# Changing a minibinder against LptA, one residue at a time

A lone tyrosine was the only aromatic residue in this binding site on LptA, a lipopolysaccharide export protein from Pseudomonadota. The rest of the site lay largely on β-strands and consisted mostly of small hydrophobic and charged residues.

Target sequence: MAHAASRDEDEPIRVDARSVEANDKTGTVVYSGDVLVEQGRLSIQADRIEITARKGKTELVRATGKPAKLRQRSNDDRGEIRAEAGRVDYHVSLRKVDLVGHVALRRGEDLFTADVLHYDLDSKSLNAAGDEKSDGRVHAVIQPKKPGEPAPRP

Starting minibinder, 87 residues: MKKRARVIVERNPDGTFDYTYYLSDGRILVQTSPEGYDMGEQFAAIRRALKEAFPGEADALFLFRGERDPDADIVTYFVELEELDDN

Predicted structure:
Amino acid sequence: MAHAASRDEDEPIRVDARSVEANDKTGTVVYSGDVLVEQGRLSIQADRIEITARKGKTELVRATGKPAKLRQRSNDDRGEIRAEAGRVDYHVSLRKVDLVGHVALRRGEDLFTADVLHYDLDSKSLNAAGDEKSDGRVHAVIQPKKPGEPAPRP
Amino acid sequence: MKKRARVIVERNPDGTFDYTYYLSDGRILVQTSPEGYDMGEQFAAIRRALKEAFPGEADALFLFRGERDPDADIVTYFVELEELDDN
Repeated sequence: MAHAASRDEDEPIRVDARSVEANDKTGTVVYSGDVLVEQGRLSIQADRIEITARKGKTELVRATGKPAKLRQRSNDDRGEIRAEAGRVDYHVSLRKVDLVGHVALRRGEDLFTADVLHYDLDSKSLNAAGDEKSDGRVHAVIQPKKPGEPAPRP
Repeated sequence: MKKRARVIVERNPDGTFDYTYYLSDGRILVQTSPEGYDMGEQFAAIRRALKEAFPGEADALFLFRGERDPDADIVTYFVELEELDDN
């Protein structure tokens, strides 16, 4: 018997907004006005969110705002992710997020900025190397530990 | 041939939701449901009710347009059911 694990991608995607248009012919739903999307520990806030589904399964959540905001909660406070961008593309089954436009991502006390940033929700890794149309740079401000402070022993 | 509905969803103080359906054939249906916390739950409840109300439309494609009333805890939907094209 497989041991059950906490998996956000198995949680329902919940959405609220001021308005919505849903069209079964195209498999798209467009939410507008103070949009909030939640799936487990992941949340996205935006002015507009378009959800695309295939065969009844959500493939893409595309959020835009000034900025769109993403939060991934963690059991460890230092592992919490908060990000802002002009656009957030959440590829649901892949558990990958593309952040585009004046990107700022905080992981604990560390700050990362870029024009485009690719984020893996499972590994929490960051990457801009796959975008040939930006300069591919990530600018980081990393908070060092205080010098000389010994780690507590058990 | 297209079936349509106007649907008003209201949240009750006890946390349940009242759905009022003004169907294109003139019927008015009212249901109270625990489903309706977000718009996705409202879509599911409305789909189920309209498929029951229009049993010939089990495979229909839905078009929803919904707006939340800024002054009240009410969402109004305009829903079209389109039969699958068999021509």

All structures and effects on binding described here were computed, not measured in experiments.

In the starting model, binder strand 4 ran alongside the target, with F62, F64, G66 and R68 forming backbone hydrogen bonds to target D24, A22, V20 and R18, respectively. From binder helix 1, M39 touched the target's tyrosine, Y31, and F43 lay against nearby hydrophobic residues. Each trial made a change to the working design, meaning the best design up to that point, and was compared with it.

## Trial 1: F43L

Given F43L, the binder was predicted to bind the target better. On helix 1, F43 had rested against target V20, A22 and V29, which the leucine only grazed. Elsewhere, binder D38 gained a hydrogen bond to the backbone of target V15, and binder M39 gained contact with target S19. The smaller side chain may have let its neighbours settle more closely. F43L was carried forward.

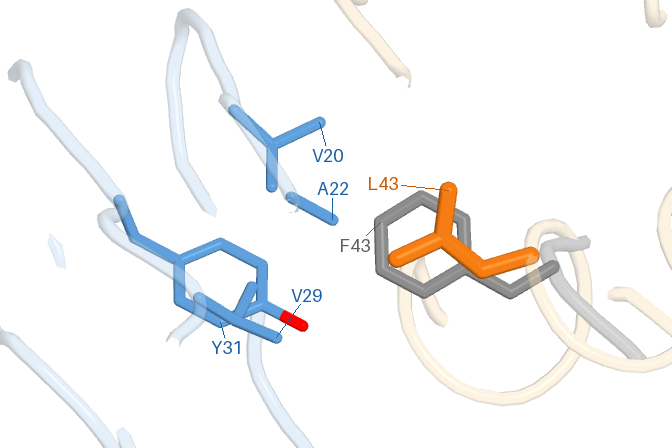
F43L, with the old side chain in gray, the new one in orange and target V20, A22, V29 and Y31 in blue. Dashes in these pictures mark polar contacts in a single prediction; the description keeps to bonds found in a majority of the models.

## Trial 2: M39Q

The M39Q variant was predicted to bind far less tightly than the working design and was dropped. On helix 1, M39 had shared a backbone hydrogen bond with target V15 and nestled among A17, S19, V20 and Y31. Glutamine kept only the Y31 contact, though it hydrogen-bonded to the A17 backbone and binder D38 gained a salt bridge with target R14. A polar amide probably suited this largely hydrophobic patch poorly.

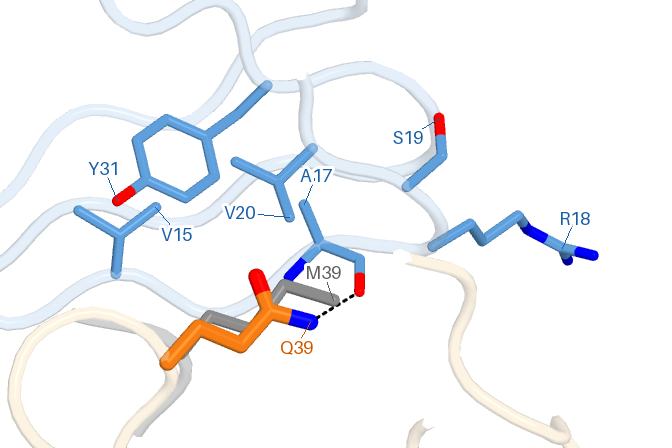
M39Q among target V15, A17, S19, V20 and Y31.

## Trial 3: G66H

With G66H in place, predicted binding fell sharply, so glycine stayed. G66, in strand 4, had paired with the backbone of target V20. The histidine variant could not be placed reliably, leaving no new contacts to interpret. A bulky ring may not have fitted where glycine had only a hydrogen.

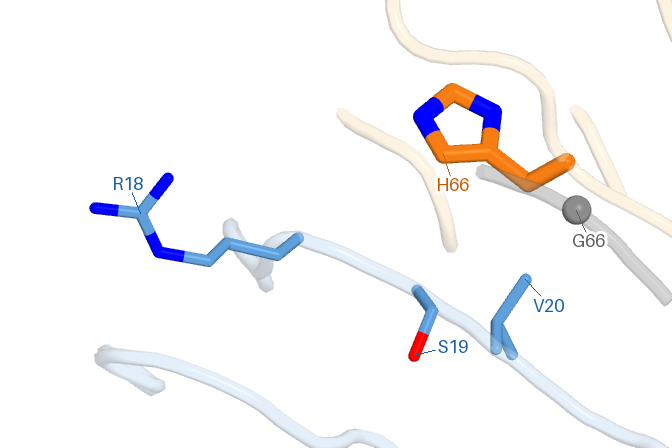
G66H beside target R18, S19 and V20.

## Trial 4: F64V

F64V made no appreciable difference to predicted binding and was not kept. Like phenylalanine, valine at this strand 4 position touched target A22 and formed a backbone hydrogen bond with it. The aromatic ring therefore seemed dispensable.

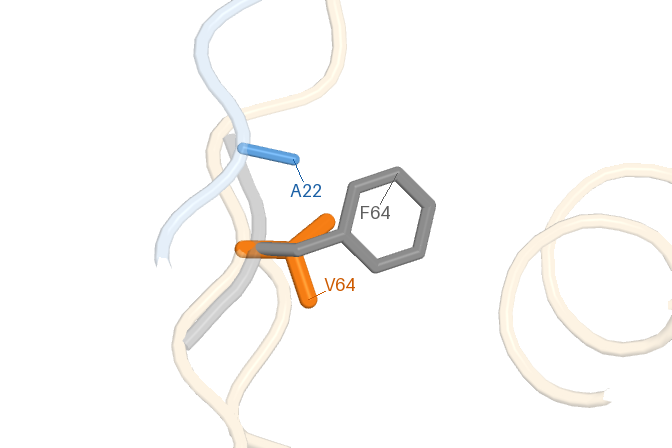
F64V next to target A22.

## Trial 5: Y37M

Given Y37M, the binder was expected to bind about as well as before. Y37, in a binder loop, had leaned on target R14, whereas methionine only brushed target D16. The contact between ring and arginine apparently contributed little. The working design stayed as it was.

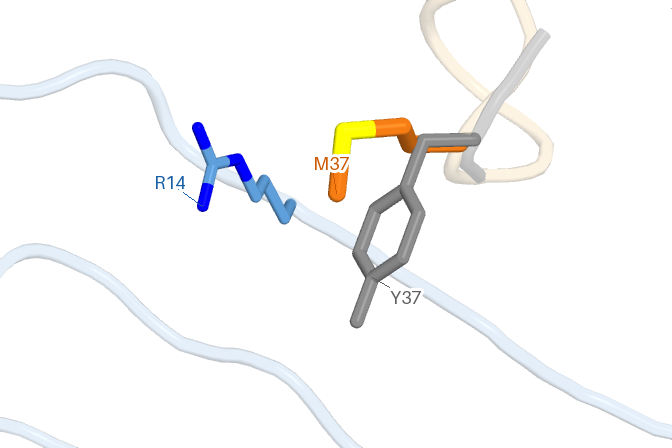
Y37M near target R14.

## Trial 6: F62E

The F62E variant bound far less tightly than the working design in the prediction and was discarded. F62, in strand 4, had hydrogen-bonded through its backbone to target D24, and the glutamate variant gave no trustworthy bound arrangement. Repulsion from D24 or lost hydrophobic support for the binder's strand could have been responsible, but the contacts did not settle this.

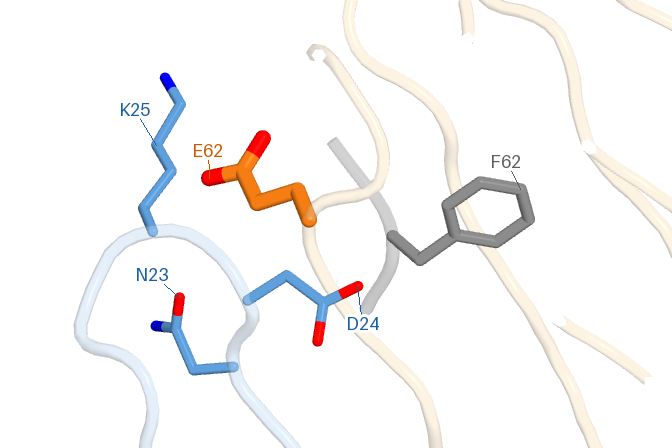
F62E alongside target N23, D24 and K25.

## Trial 7: M39G

With M39G in place, computed binding dropped steeply, and methionine was retained. The change removed the helix 1 side chain that had lain against target A17, S19, V20 and Y31, and the variant's placement was uncertain. Glycine can also destabilize a helix, but together with M39Q, the result suggested a need for hydrophobic bulk here.

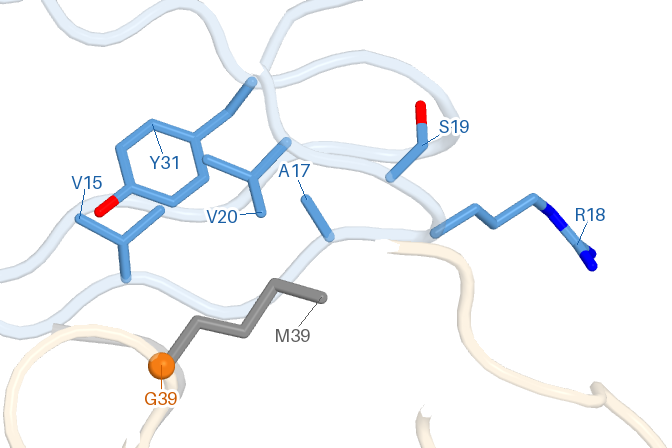
M39G with target V15, A17, S19, V20 and Y31.

## Trial 8: G66A

G66A made the modelled binding much worse and was rejected. Alanine preserved the strand 4 backbone hydrogen bond with target V20, so the contacts did not explain the loss. Since histidine had also fared badly, the position may have required glycine's tiny size or its unusual range of backbone angles.

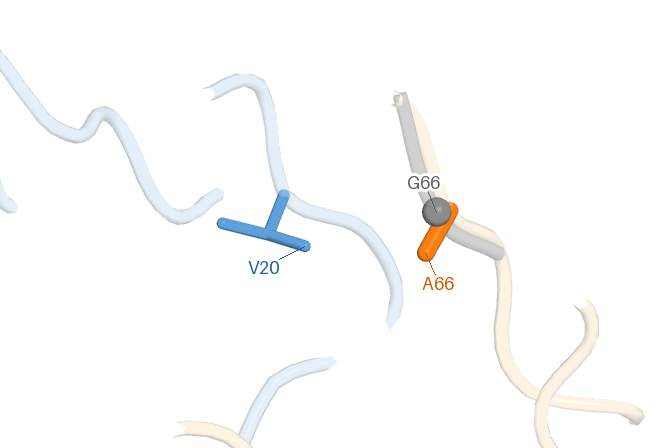
G66A next to target V20.

## Trial 9: E82W

Given E82W, the binder was predicted to hold the target much as before. E82, in strand 5, had lain against target K25 and formed a salt bridge with it, while tryptophan found no lasting contact. The charge pair probably added little, as is common when water competes for both partners. The change was not adopted.

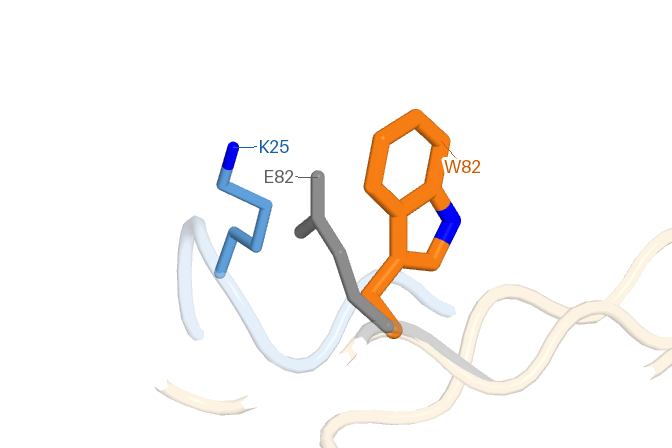
E82W near target K25.

## Trial 10: L61N

The L61N variant was computed to bind about as tightly as the working design, which kept its leucine. In strand 4, L61 had rested on target D24 and K25. Asparagine still touched K25, and hydrogen-bonded to target N23 and the backbones of D24 and K25. Meanwhile, binder F62 traded a hydrogen bond to D24 for packing against it, and binder E82 lost its salt bridge. The gains and losses may have cancelled.

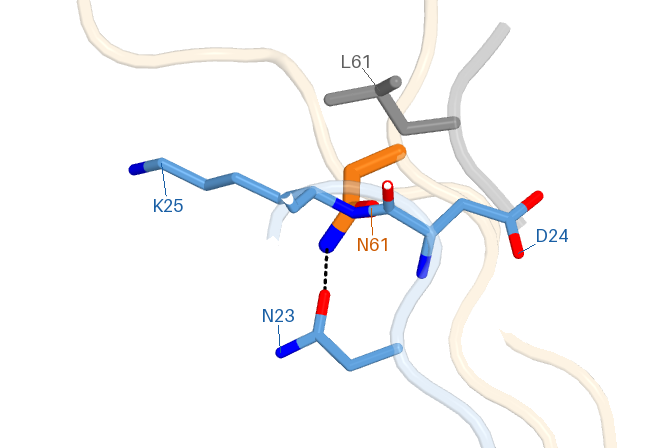
L61N beside target N23, D24 and K25.

## Trial 11: Y37W

With Y37W in place, predicted binding stayed level, and the change was set aside. The loop tyrosine had lain against target R14, but tryptophan only skimmed it. A larger ring offers more surface for stacking with arginine, yet that surface seemed to go unused.

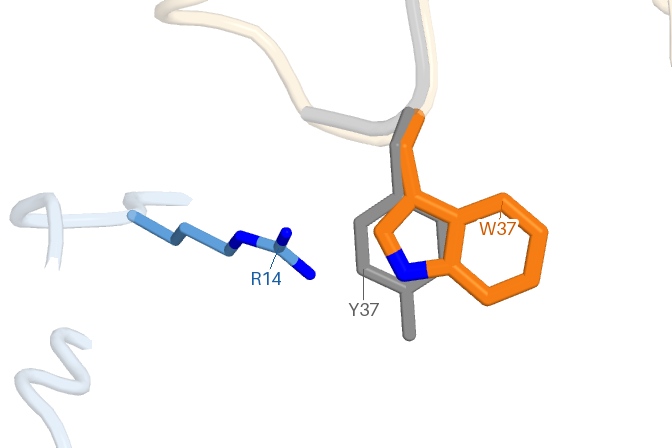
Y37W beside target R14.

## Trial 12: F64I

F64I made the binder bind better in the prediction and was carried forward alongside F43L. Isoleucine kept the strand 4 backbone hydrogen bond with target A22 but no longer packed against that residue. Binder M39 gained contact with target D16, and binder L63 with target E21.

Isoleucine's β-branched shape favours strands, but so does that of valine, which had made no difference. Its extra carbon may have given a better local fit, though the contacts did not establish why.

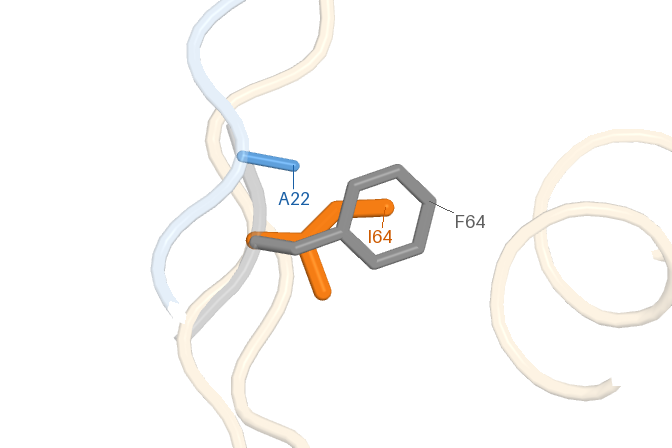
F64I next to target A22.

## Trial 13: L61P

Given L61P, the binder was expected to bind no differently, and leucine remained. Proline touched target D24 and K25 just as leucine had. It lacks a backbone NH and often disrupts strands, but this strand 4 position lay just outside the stretch paired with the target, which may explain the tolerance.

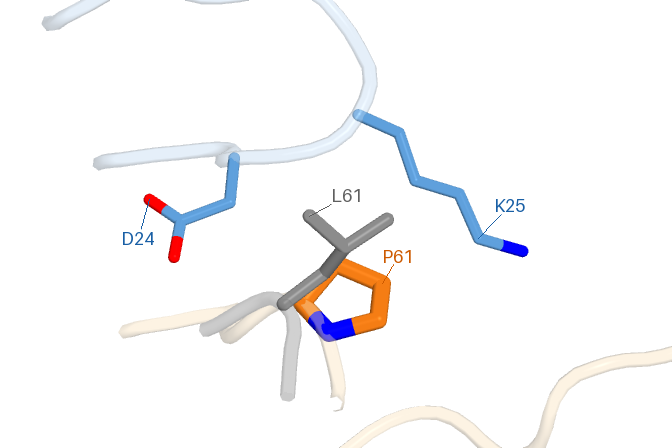
L61P alongside target D24 and K25.

## Trial 14: Y77M

The Y77M variant was predicted to bind less tightly than the working design and was dropped. In strand 5, Y77 had hardly reached target V20, while methionine settled against it. However, binder D38 lost its hydrogen bond to target V15, and binder M39 and L63 lost their contacts with target D16 and E21, respectively. The tyrosine may have helped hold the wider binding surface in shape.

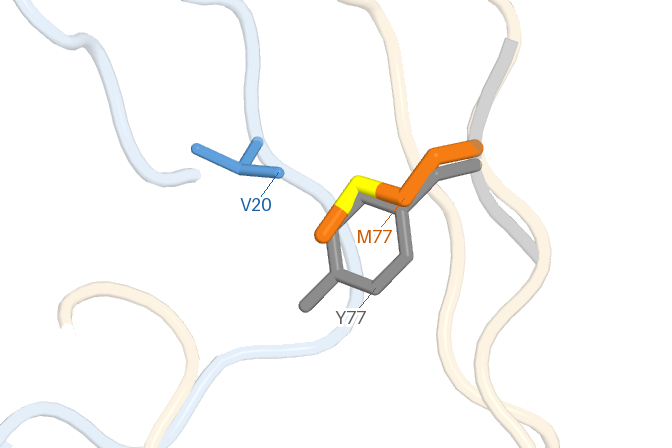
Y77M near target V20.

## Trial 15: Y37R

With Y37R in place, modelled binding held roughly steady, so tyrosine stayed. Where the loop's ring had touched target R14, arginine brought a like charge close. Binder D38 gained a salt bridge with R14 while losing its hydrogen bond to target V15, and that new attraction may have offset the costs.

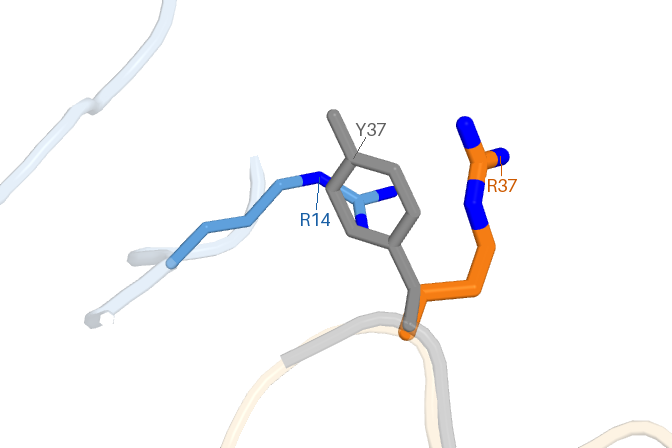
Y37R next to target R14.

## The final design: F43L+F64I

The best design overall carried F43L+F64I. It was predicted to bind far better than the starting design, and its interface was modelled with confidence.

Final sequence: MKKRARVIVERNPDGTFDYTYYLSDGRILVQTSPEGYDMGEQLAAIRRALKEAFPGEADALFLIRGERDPDADIVTYFVELEELDDN

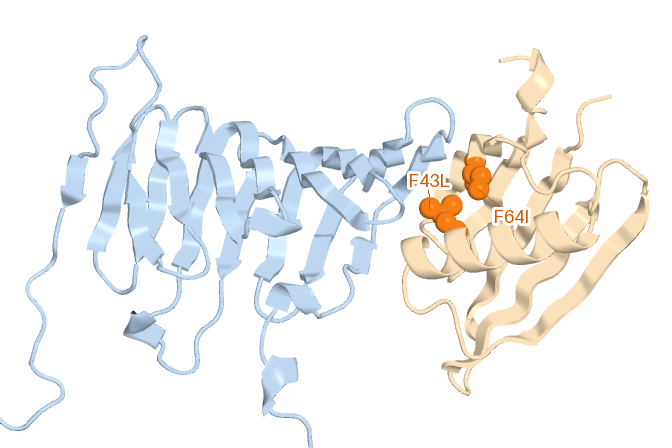
The final complex, with the target in pale blue, the binder in pale orange and the F43L+F64I side chains as orange spheres.

## What LptA wants from a binder

The predictions favoured a binder strand paired with target R18, V20, A22 and D24. Along it, they preferred glycine at binder position 66, phenylalanine over glutamate at 62, and isoleucine over phenylalanine or valine at 64. On helix 1, they favoured methionine at 39, covering the patch around target V20 and Y31, and leucine over the bulkier phenylalanine at 43.

In the final model, binder E41, R47 and R68 formed salt bridges with target R14, D24 and D16, respectively, although no trial changed them. Binder positions 37, 61 and 82 tolerated everything tried without benefiting. The predictions argued against adding a side chain at binder position 66, putting glutamine or glycine at 39, placing a negative charge at 62, or exchanging the tyrosine at 77 for methionine.